# A nanobody against the chaperone FimC

The target is the chaperone protein FimC from Enterobacteriaceae.

Target sequence: MQSWTDTGDGKTRGPFIVTPPLFRLDAQKEQSLRISWTGAAVAEDRESLFYLNVRTIPATPKDDEEKNILKLIFKTRLKLFFRPKNLDGTPAEACKNLQFQRHGSAISITNNAAFYVVFDSLLLGSTPVPKADMVAPKSTVQIEIPSTAAARNVNWHCITDYGNASEKFEARSQ

Starting nanobody, numbered sequentially rather than by an antibody scheme: QVQLVESGGGLVQVGGSLRLSCVVSGSIFSDYLVGWYRQAPGKRREMVADIFHDGGTLYAGSVKGRFTISRDNAKKTSYLQMNNVKPEDTGVYYCRLFGYDEYWGQGTQVTVSS

Predicted complex (target, then binder):
């Protein structure tokens, strides 16, 4: 098993060290990983998004002279949020205060808060808005909506800091 | 006992080049991140470059494209190649090991003359 962090482009190293960086994990065993900030500069006025990666390293069997061995590589990729101290507001307020505006076949979602907002669900009326994954701090995303979605009522749940769904929020898109 | 010894500092002209070395004594090196930090008089110590155990790197924006960090695990040594130096690169340069524990060198002075 190999572990590291990145900035989301798959190439740039994140400002964290993961210990142990390389380890053996046998069946029904567990390994704790420690993630430590290196102290490299990160935005101080908002959350920053990084990714924790954990990948298998396949063993080569002694009998691989057959040359047709299938090797399976599993990679787990988790969102890793860096939250500076003393940010204005709360994650719950960030989720509640999202702003929605419809632009023809698209919907714009504005997050004016200092926190990432990660959706558990987002619906336009009864129609799910697939791949509305998250909205970065102080950002707007625009998402194409199905041609059959005519409703302007928006309802959503966010993923909380505890990993569960928030209460339901509702708004009318502009 | 783990000790970090920086060397290669000195006087360099604007636009010139300098190579710093950090040699680590003791039993640790390979699993640690190696960092280079600098401190100008009256300023806070700032990160310059990090190199991870697997060779991955991270640079401060002010040095990216001019400085190159490298490591040689067999020699327990890290290098900081400083090219196209600027007056703002003047300061004491410190080597850091970070991982299970944290260790610092005593620093080497770099002075960029105009």
């Amino acid at each position: 098993m190999q572990s590291w962090t990145d900035t989301g482009d798959g190439k740039t190293r994140g400002p964290f060290i993961v210990t142990p960086p390389l380890f053996r994990l046998d069946a029904q065993k567990e390994q704790s990983l420690r993630i430590s900030w290196t102290g490299a500069a990160v935005a101080e006025d908002r959350e920053s998004l990084f990714y924790l990666n954990v990948r298998t390293i396949p063993a080569t069997p002694k009998d691989d002279e057959e040359k047709n061995i299938l090797k399976l590589i599993f990679k787990t990729r988790l969102k890793l949020f860096f939250r500076p101290k003393n940010l204005d507001g709360t994650p719950a307020e960030a989720c509640k205060n999202l702003q929605f505006q419809r632009h023809g076949s698209a919907i714009s979602i504005t997050n004016n808060a200092a926190f990432y907002v990660v959706f558990d669900s987002l619906l336009l009326g009864s129609t799910p808005v697939p791949k509305a994954d998250m909205v970065a701090p102080k950002s707007t995303v625009q998402i194409e909506i199905p041609s059959t979605a005519a409703a302007r009522n928006v309802n959503w749940h966010c993923i909380t800091d505890y990993g569960n769904a928030s209460e339901k929020f509702e708004a009318r898109s502009q | 006992q783990v000790q970090l010894v920086e060397s290669g500092g000195g006087l360099v002209q604007v636009g010139g080049s300098l190579r710093l070395s950090c040699v680590v004594s003791g039993s640790i090196f390979s699993d640690y991140l190696v960092g280079w930090y600098r401190q100008a008089p009256g300023k806070r110590r700032e990160m310059v470059a990090d190199i991870f155990h697997d060779g991955g790197t991270l640079y401060a924006g002010s040095v990216k494209g001019r400085f190159t960090i490298s490591r040689d695990n067999a020699k327990k040594t890290s290098y900081l190649q400083m090219n196209n130096v600027k007056p703002e690169d003047t300061g004491v340069y410190y080597c850091r090991l970070f991982g299970y524990d944290e260790y610092w060198g005593q620093g080497t002075q770099v002075t960029v003359s105009s």

All structures and binding changes described here are computational predictions, not experimental observations.

## Around the target's I17, T38 and R13

The first candidate makes three edits to the starting nanobody, our initial template: L to M at position 33, D to V at position 50 and R to H at position 96. It scores about level with the template and is not kept. M33 in CDR1 and V50 in CDR2 settle against the target's I17 and T38 respectively, which their predecessors only grazed, and framework M47 picks up target G39. In CDR3, however, H96 loses the arginine's hydrogen bond to the target's T38 backbone. Better packing may be offsetting a lost polar contact.

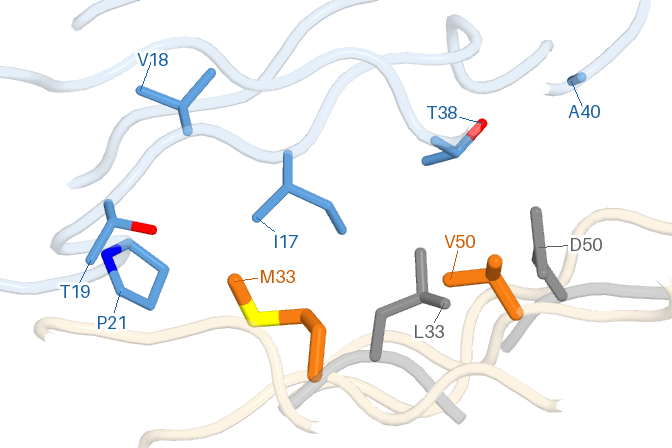
L to M at position 33 and D to V at position 50, with old side chains gray, new ones orange and target residues, including I17, T38 and A40, blue. Only one of the repeated predictions is pictured each time, with dashes for its possible hydrogen bonds; the description keeps to bonds found in a majority of the models.

Next come D to P at position 50, L to I at position 58 and F to W at position 98, which together score far below the template. Binder L58 had rested on target P15, and F98 on target I17, S36 and T38. The variant cannot be placed reliably, so there are no new contacts to read. Proline could distort the backbone, or either of the other side chains could fit poorly.

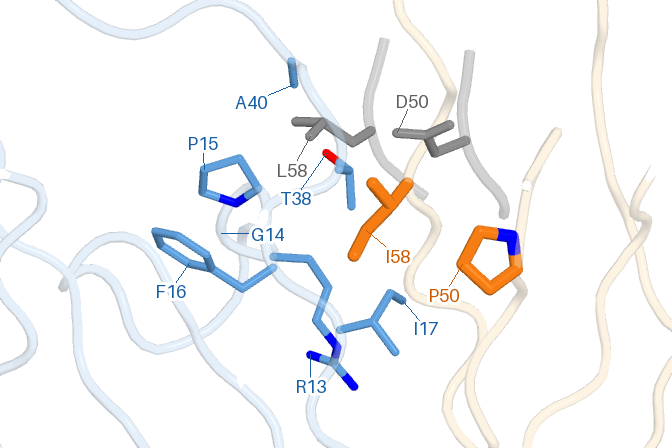
L to I at position 58 and D to P at position 50, near target R13, P15, T38 and A40.

On its own, G to S at position 56 is expected to hurt. The glycine only brushes target R13, whereas serine hydrogen bonds to it, and the backbone of binder Y100 gains a bond to target R34. These added contacts do not explain the loss.

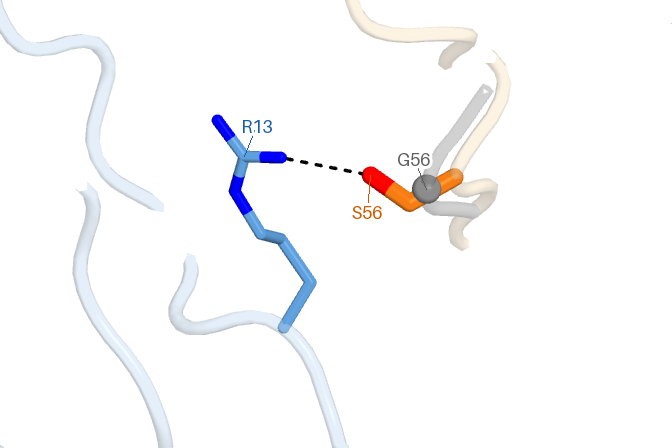
G to S at position 56, beside target R13.

A candidate combining D to G at position 50, H to N at position 53 and L to D at position 58 underperforms badly in silico. In the template, H53 and L58 lie against the target's P21 and P15 respectively; the variant has no dependable binding mode. A carboxylate is a poor partner for a nonpolar proline ring, which makes position 58 a suspect, though the three edits cannot be separated.

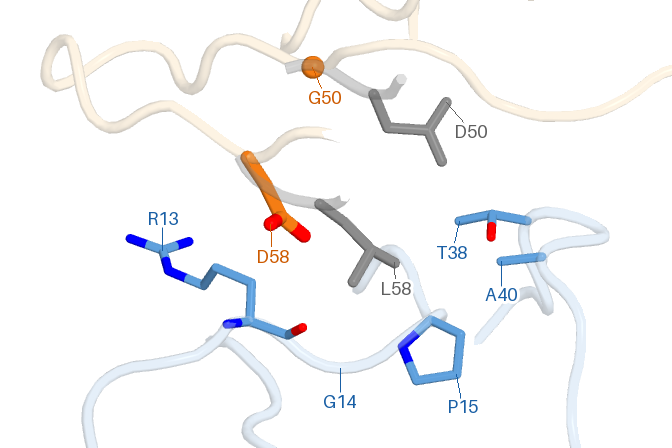
L to D at position 58 and D to G at position 50, with target R13, P15, T38 and A40.

Changing F to L at position 52, G to Y at position 56 and G to Y at position 99 gives a candidate that scores far below the template. Its position on FimC is uncertain. It gives up the aromatic ring that lay against target R13 and F16, and puts bulky rings where two glycines made only glancing contact. Lost packing and crowding are both plausible.

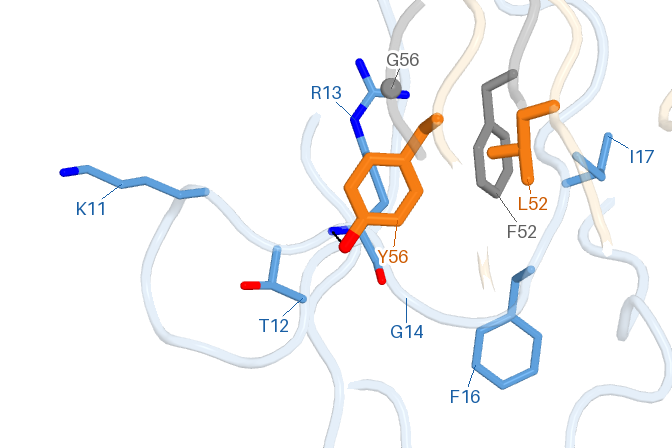
F to L at position 52 and G to Y at position 56, near target R13, F16 and I17.

## Along the target from R13 to P21

With G to L at position 99, the candidate scores much the same as the template, which stays in place. Leucine reaches the target's I17 and T19, strand residues that glycine hardly met. There seems to be room for a side chain here, but filling it brings no predicted benefit.

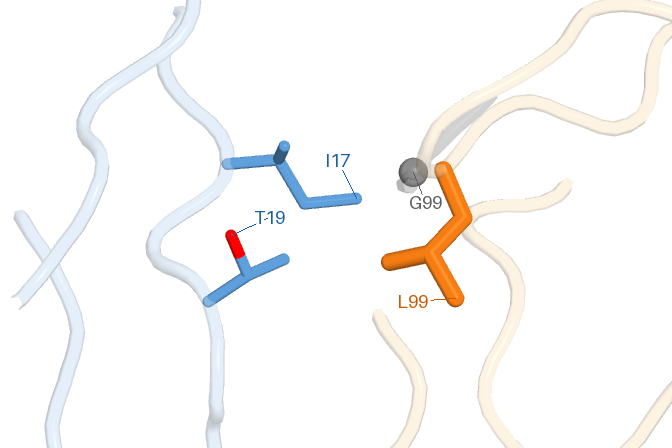
G to L at position 99, beside target I17 and T19.

The edit H to L at position 53 underperforms in silico. Leucine keeps the histidine's contact with target P21 and adds one with target I17, so lost contacts cannot account for the result. Perhaps the flat, polar imidazole suits this spot better than a branched hydrocarbon.

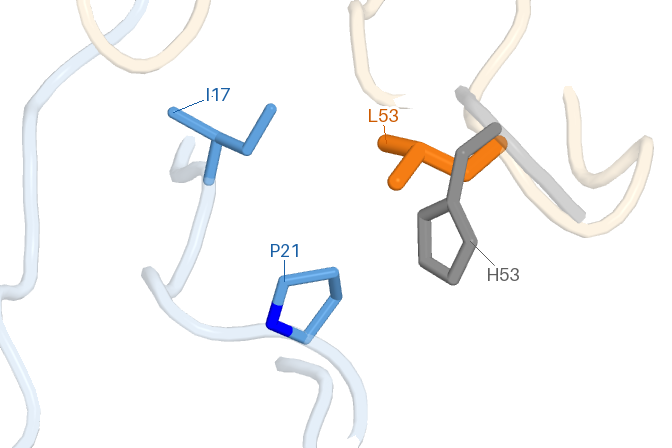
H to L at position 53, with target I17 and P21.

Changing L to K at position 58 is expected to hurt severely. Leucine offered target P15 a compact nonpolar surface, and with lysine no trustworthy complex emerges. This single edit shows how sensitive the position is. A long, charged side chain may be a poor replacement for that surface, particularly near the target's positive R13.

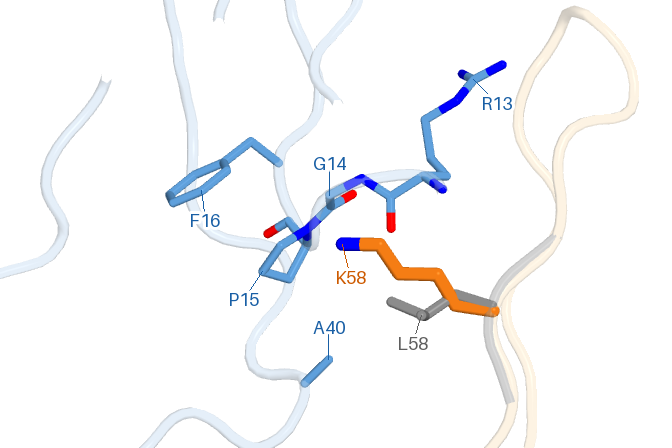
L to K at position 58, laid onto the template's pose near target R13, P15 and F16.

The next candidate carries D to E at position 50, F to Y at position 98 and Y to R at position 100, and it scores far below the template. No reliable geometry is available to show why. Binder F98 had covered target I17, S36 and T38, where an added hydroxyl might be awkward. Binder Y100 had leaned on target T19, and an arginine there might be repelled by target R34. The longer acid could also contribute.

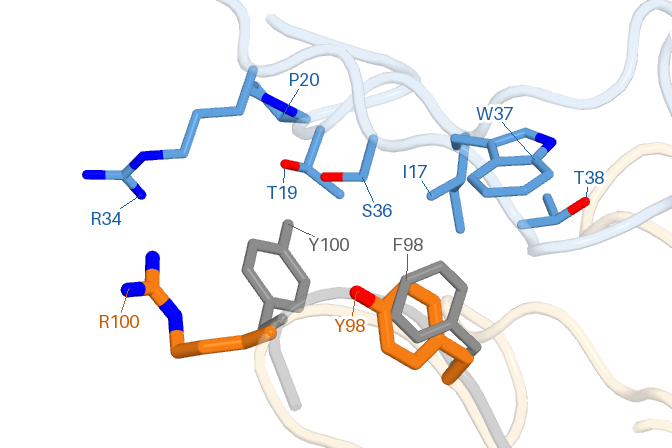
F to Y at position 98 and Y to R at position 100, overlaid on the template's pose with target I17, T19, R34 and S36.

Taken alone, F to K at position 52 underperforms by a wide margin in silico. The phenylalanine lay against target R13 and F16, while the lysine variant finds no convincing placement. An aromatic ring can pack with both a guanidinium group and another ring. Lysine probably loses that packing and brings like charges together.

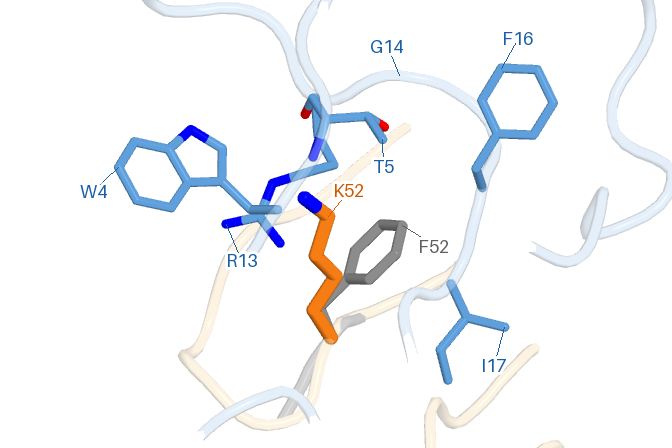
F to K at position 52, laid onto the template's pose beside target R13, F16 and I17.

## CDR2 and CDR3 opposite the target's R13 and T38

The candidate with G to P at position 56 scores above the template and takes its place. Proline presses against target R13, which glycine only skimmed, and binder L33 now packs against target I17. Since serine's hydrogen bond to the same arginine came with a worse outcome, contact alone seems insufficient. Proline may supply a better-shaped nonpolar surface while stiffening the CDR2 turn.

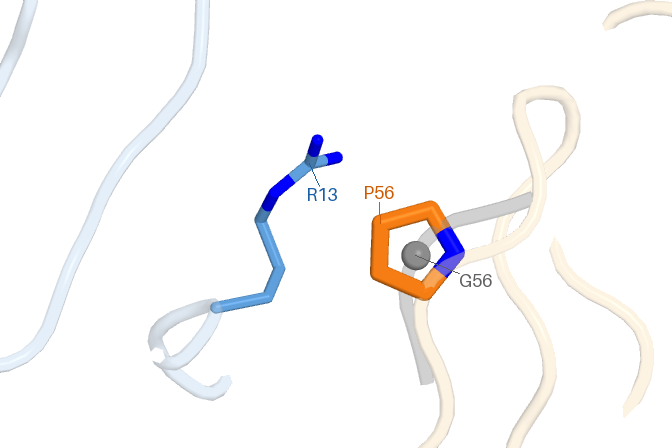
G to P at position 56, next to target R13.

On this P56 template, D to L at position 50 is expected to help, and it too is carried forward. Aspartate made only marginal contact with target T38 and A40. Leucine sits against that threonine and binder M47 reaches target A40, although binder F98 loses its own contact with target T38. The gain may come from new packing or from removing a charge that had no partner at the interface.

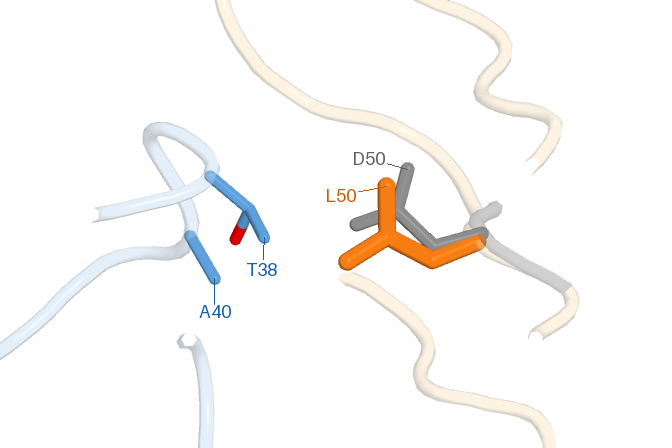
D to L at position 50, with target T38 and A40.

Changing F to L at position 98 neither helps nor hurts appreciably in silico, so the template keeps its phenylalanine. The ring touched target I17 and S36; leucine retains only I17, while binder M47 gains target G39. Nonpolar contact with the target's isoleucine may matter more here than aromatic character.

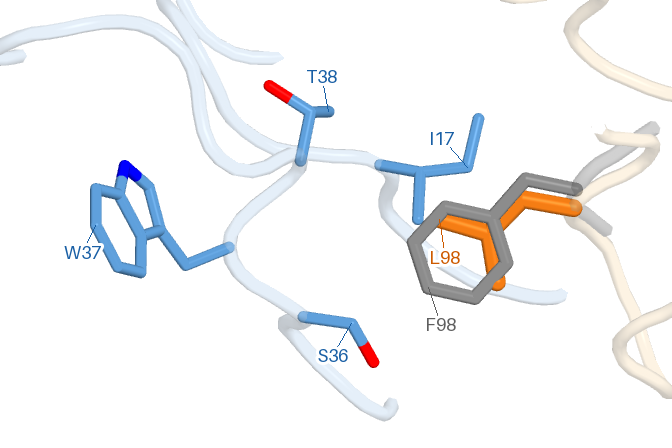
F to L at position 98, near target I17, S36 and T38.

Together, L to M at position 33, L to R at position 58 and G to S at position 99 score far below the template. In that template, L33 contacts target I17 and L58 now lies against target R13. The variant cannot be docked with confidence. Arginine facing arginine is a likely problem, echoing the lysine result, but the other edits may share the blame.

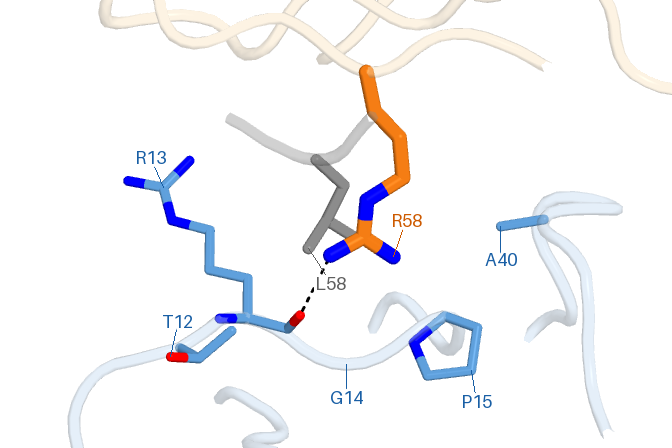
L to R at position 58, near target R13, P15 and A40.

The single edit L to E at position 58 is also expected to hurt greatly. Glutamate might have turned the leucine's contact with target R13 into a salt bridge, yet no credible arrangement is predicted. With both charges faring poorly, the simplest inference is that this site needs leucine's nonpolar character or shape.

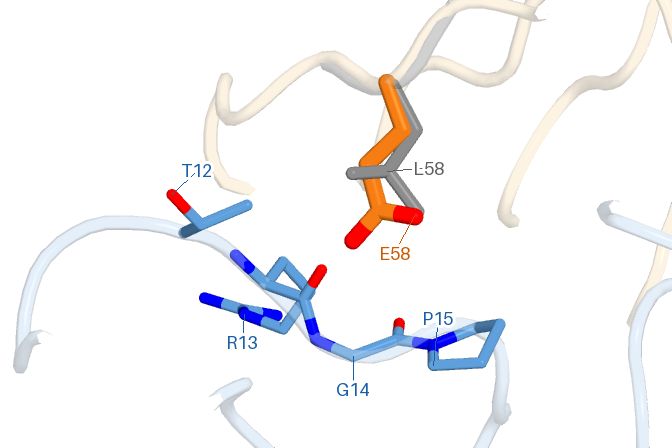
L to E at position 58, superimposed on the template's pose with target R13, G14 and P15.

## The flanks at the target's R34 and R13

A candidate with L to G at position 50, F to L at position 98 and Y to W at position 100 outperforms the template in silico, and all three edits are adopted. G50 has no stable target contact, but binder L33 and M47 now meet target T38, where L50 had been. L98 holds the phenylalanine's contacts with target I17 and S36, and binder D31 gains target P21.

Binder Y100 had by now shifted onto target P20, whereas W100 spreads across target T19, S32 and R34 and makes a backbone hydrogen bond to that arginine. It is tempting to credit the larger ring, but this candidate does not isolate it. The result does show that leucine is dispensable at position 50 in this setting.

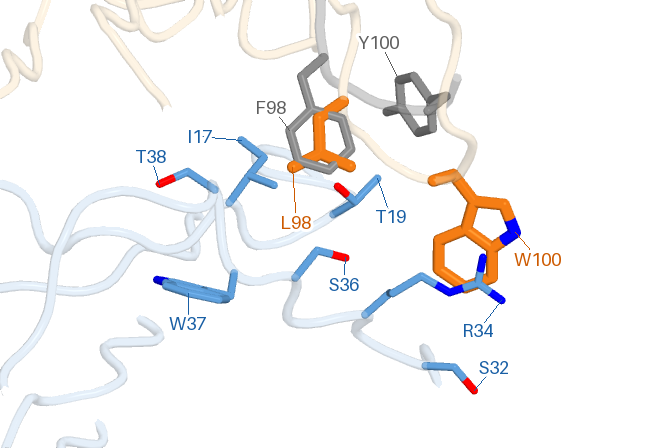
Y to W at position 100 and F to L at position 98, with target I17, T19, S32, R34 and S36.

With D to Y at position 54, the candidate scores far below the new template. Aspartate formed a salt bridge with target R13. Tyrosine still hydrogen bonds to the arginine and lies against it, but the charge pairing is gone, as is binder F52's contact with that residue. A neutral hydrogen bond apparently cannot replace the combined grip of acid and ring.

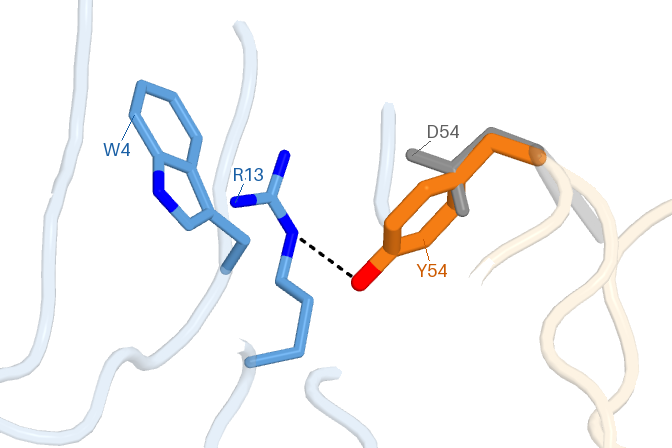
D to Y at position 54, beside target W4 and R13.

Changing W to G at position 100 leaves the candidate scoring on a par with the template, and the edit is not taken up. The packing against target T19, S32 and R34 disappears, along with binder D31's contact with target P21, but the backbone hydrogen bond to target R34 survives. The indole thus seems to contribute less than its footprint suggests, and the main chain may be what counts.

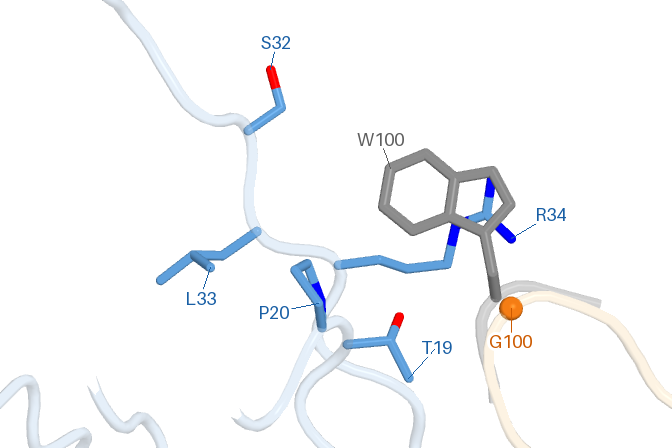
W to G at position 100, near target T19, S32 and R34.

## The interface as a whole

The best design scores far above the starting nanobody. Its net edits are D to G at position 50, G to P at position 56, F to L at position 98 and Y to W at position 100, and its interface is predicted with confidence.

Final sequence: QVQLVESGGGLVQVGGSLRLSCVVSGSIFSDYLVGWYRQAPGKRREMVAGIFHDGPTLYAGSVKGRFTISRDNAKKTSYLQMNNVKPEDTGVYYCRLLGWDEYWGQGTQVTVSS

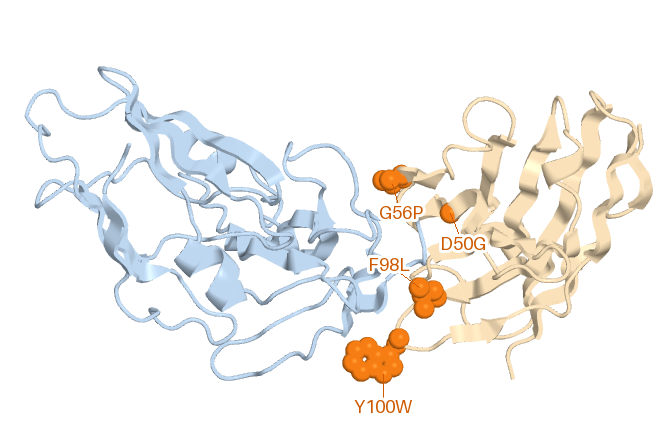
The final complex, with the target pale blue, the binder pale orange and side chains that differ from the start as orange spheres.

The predictions favor a binder that surrounds the target's R13 with an acid at position 54, an aromatic ring at 52 and proline at 56. They also favor keeping leucine at 58: its modelled partner drifts from target P15 to R13 and finally T38, but every candidate that replaces it scores far lower. Opposite target P21, histidine at 53 is preferred to leucine.

Around the target's I17 and T38, the favored surface is largely nonpolar, with binder L33, M47 and either leucine or phenylalanine at 98. Binder Y37 and R96 add hydrogen bonds to the target's T38 backbone, though neither is tested alone. Position 50 appears best uncharged and need not be large. Position 100 keeps its backbone bond to target R34 with either tryptophan or glycine.

The edits to avoid, by these predictions, are charge of either sign at 58, lysine at 52, serine at 56 and trading the salt bridge at 54 for a bulky neutral ring. Extra contacts alone are a poor guide, since several candidates add them with no gain in predicted binding.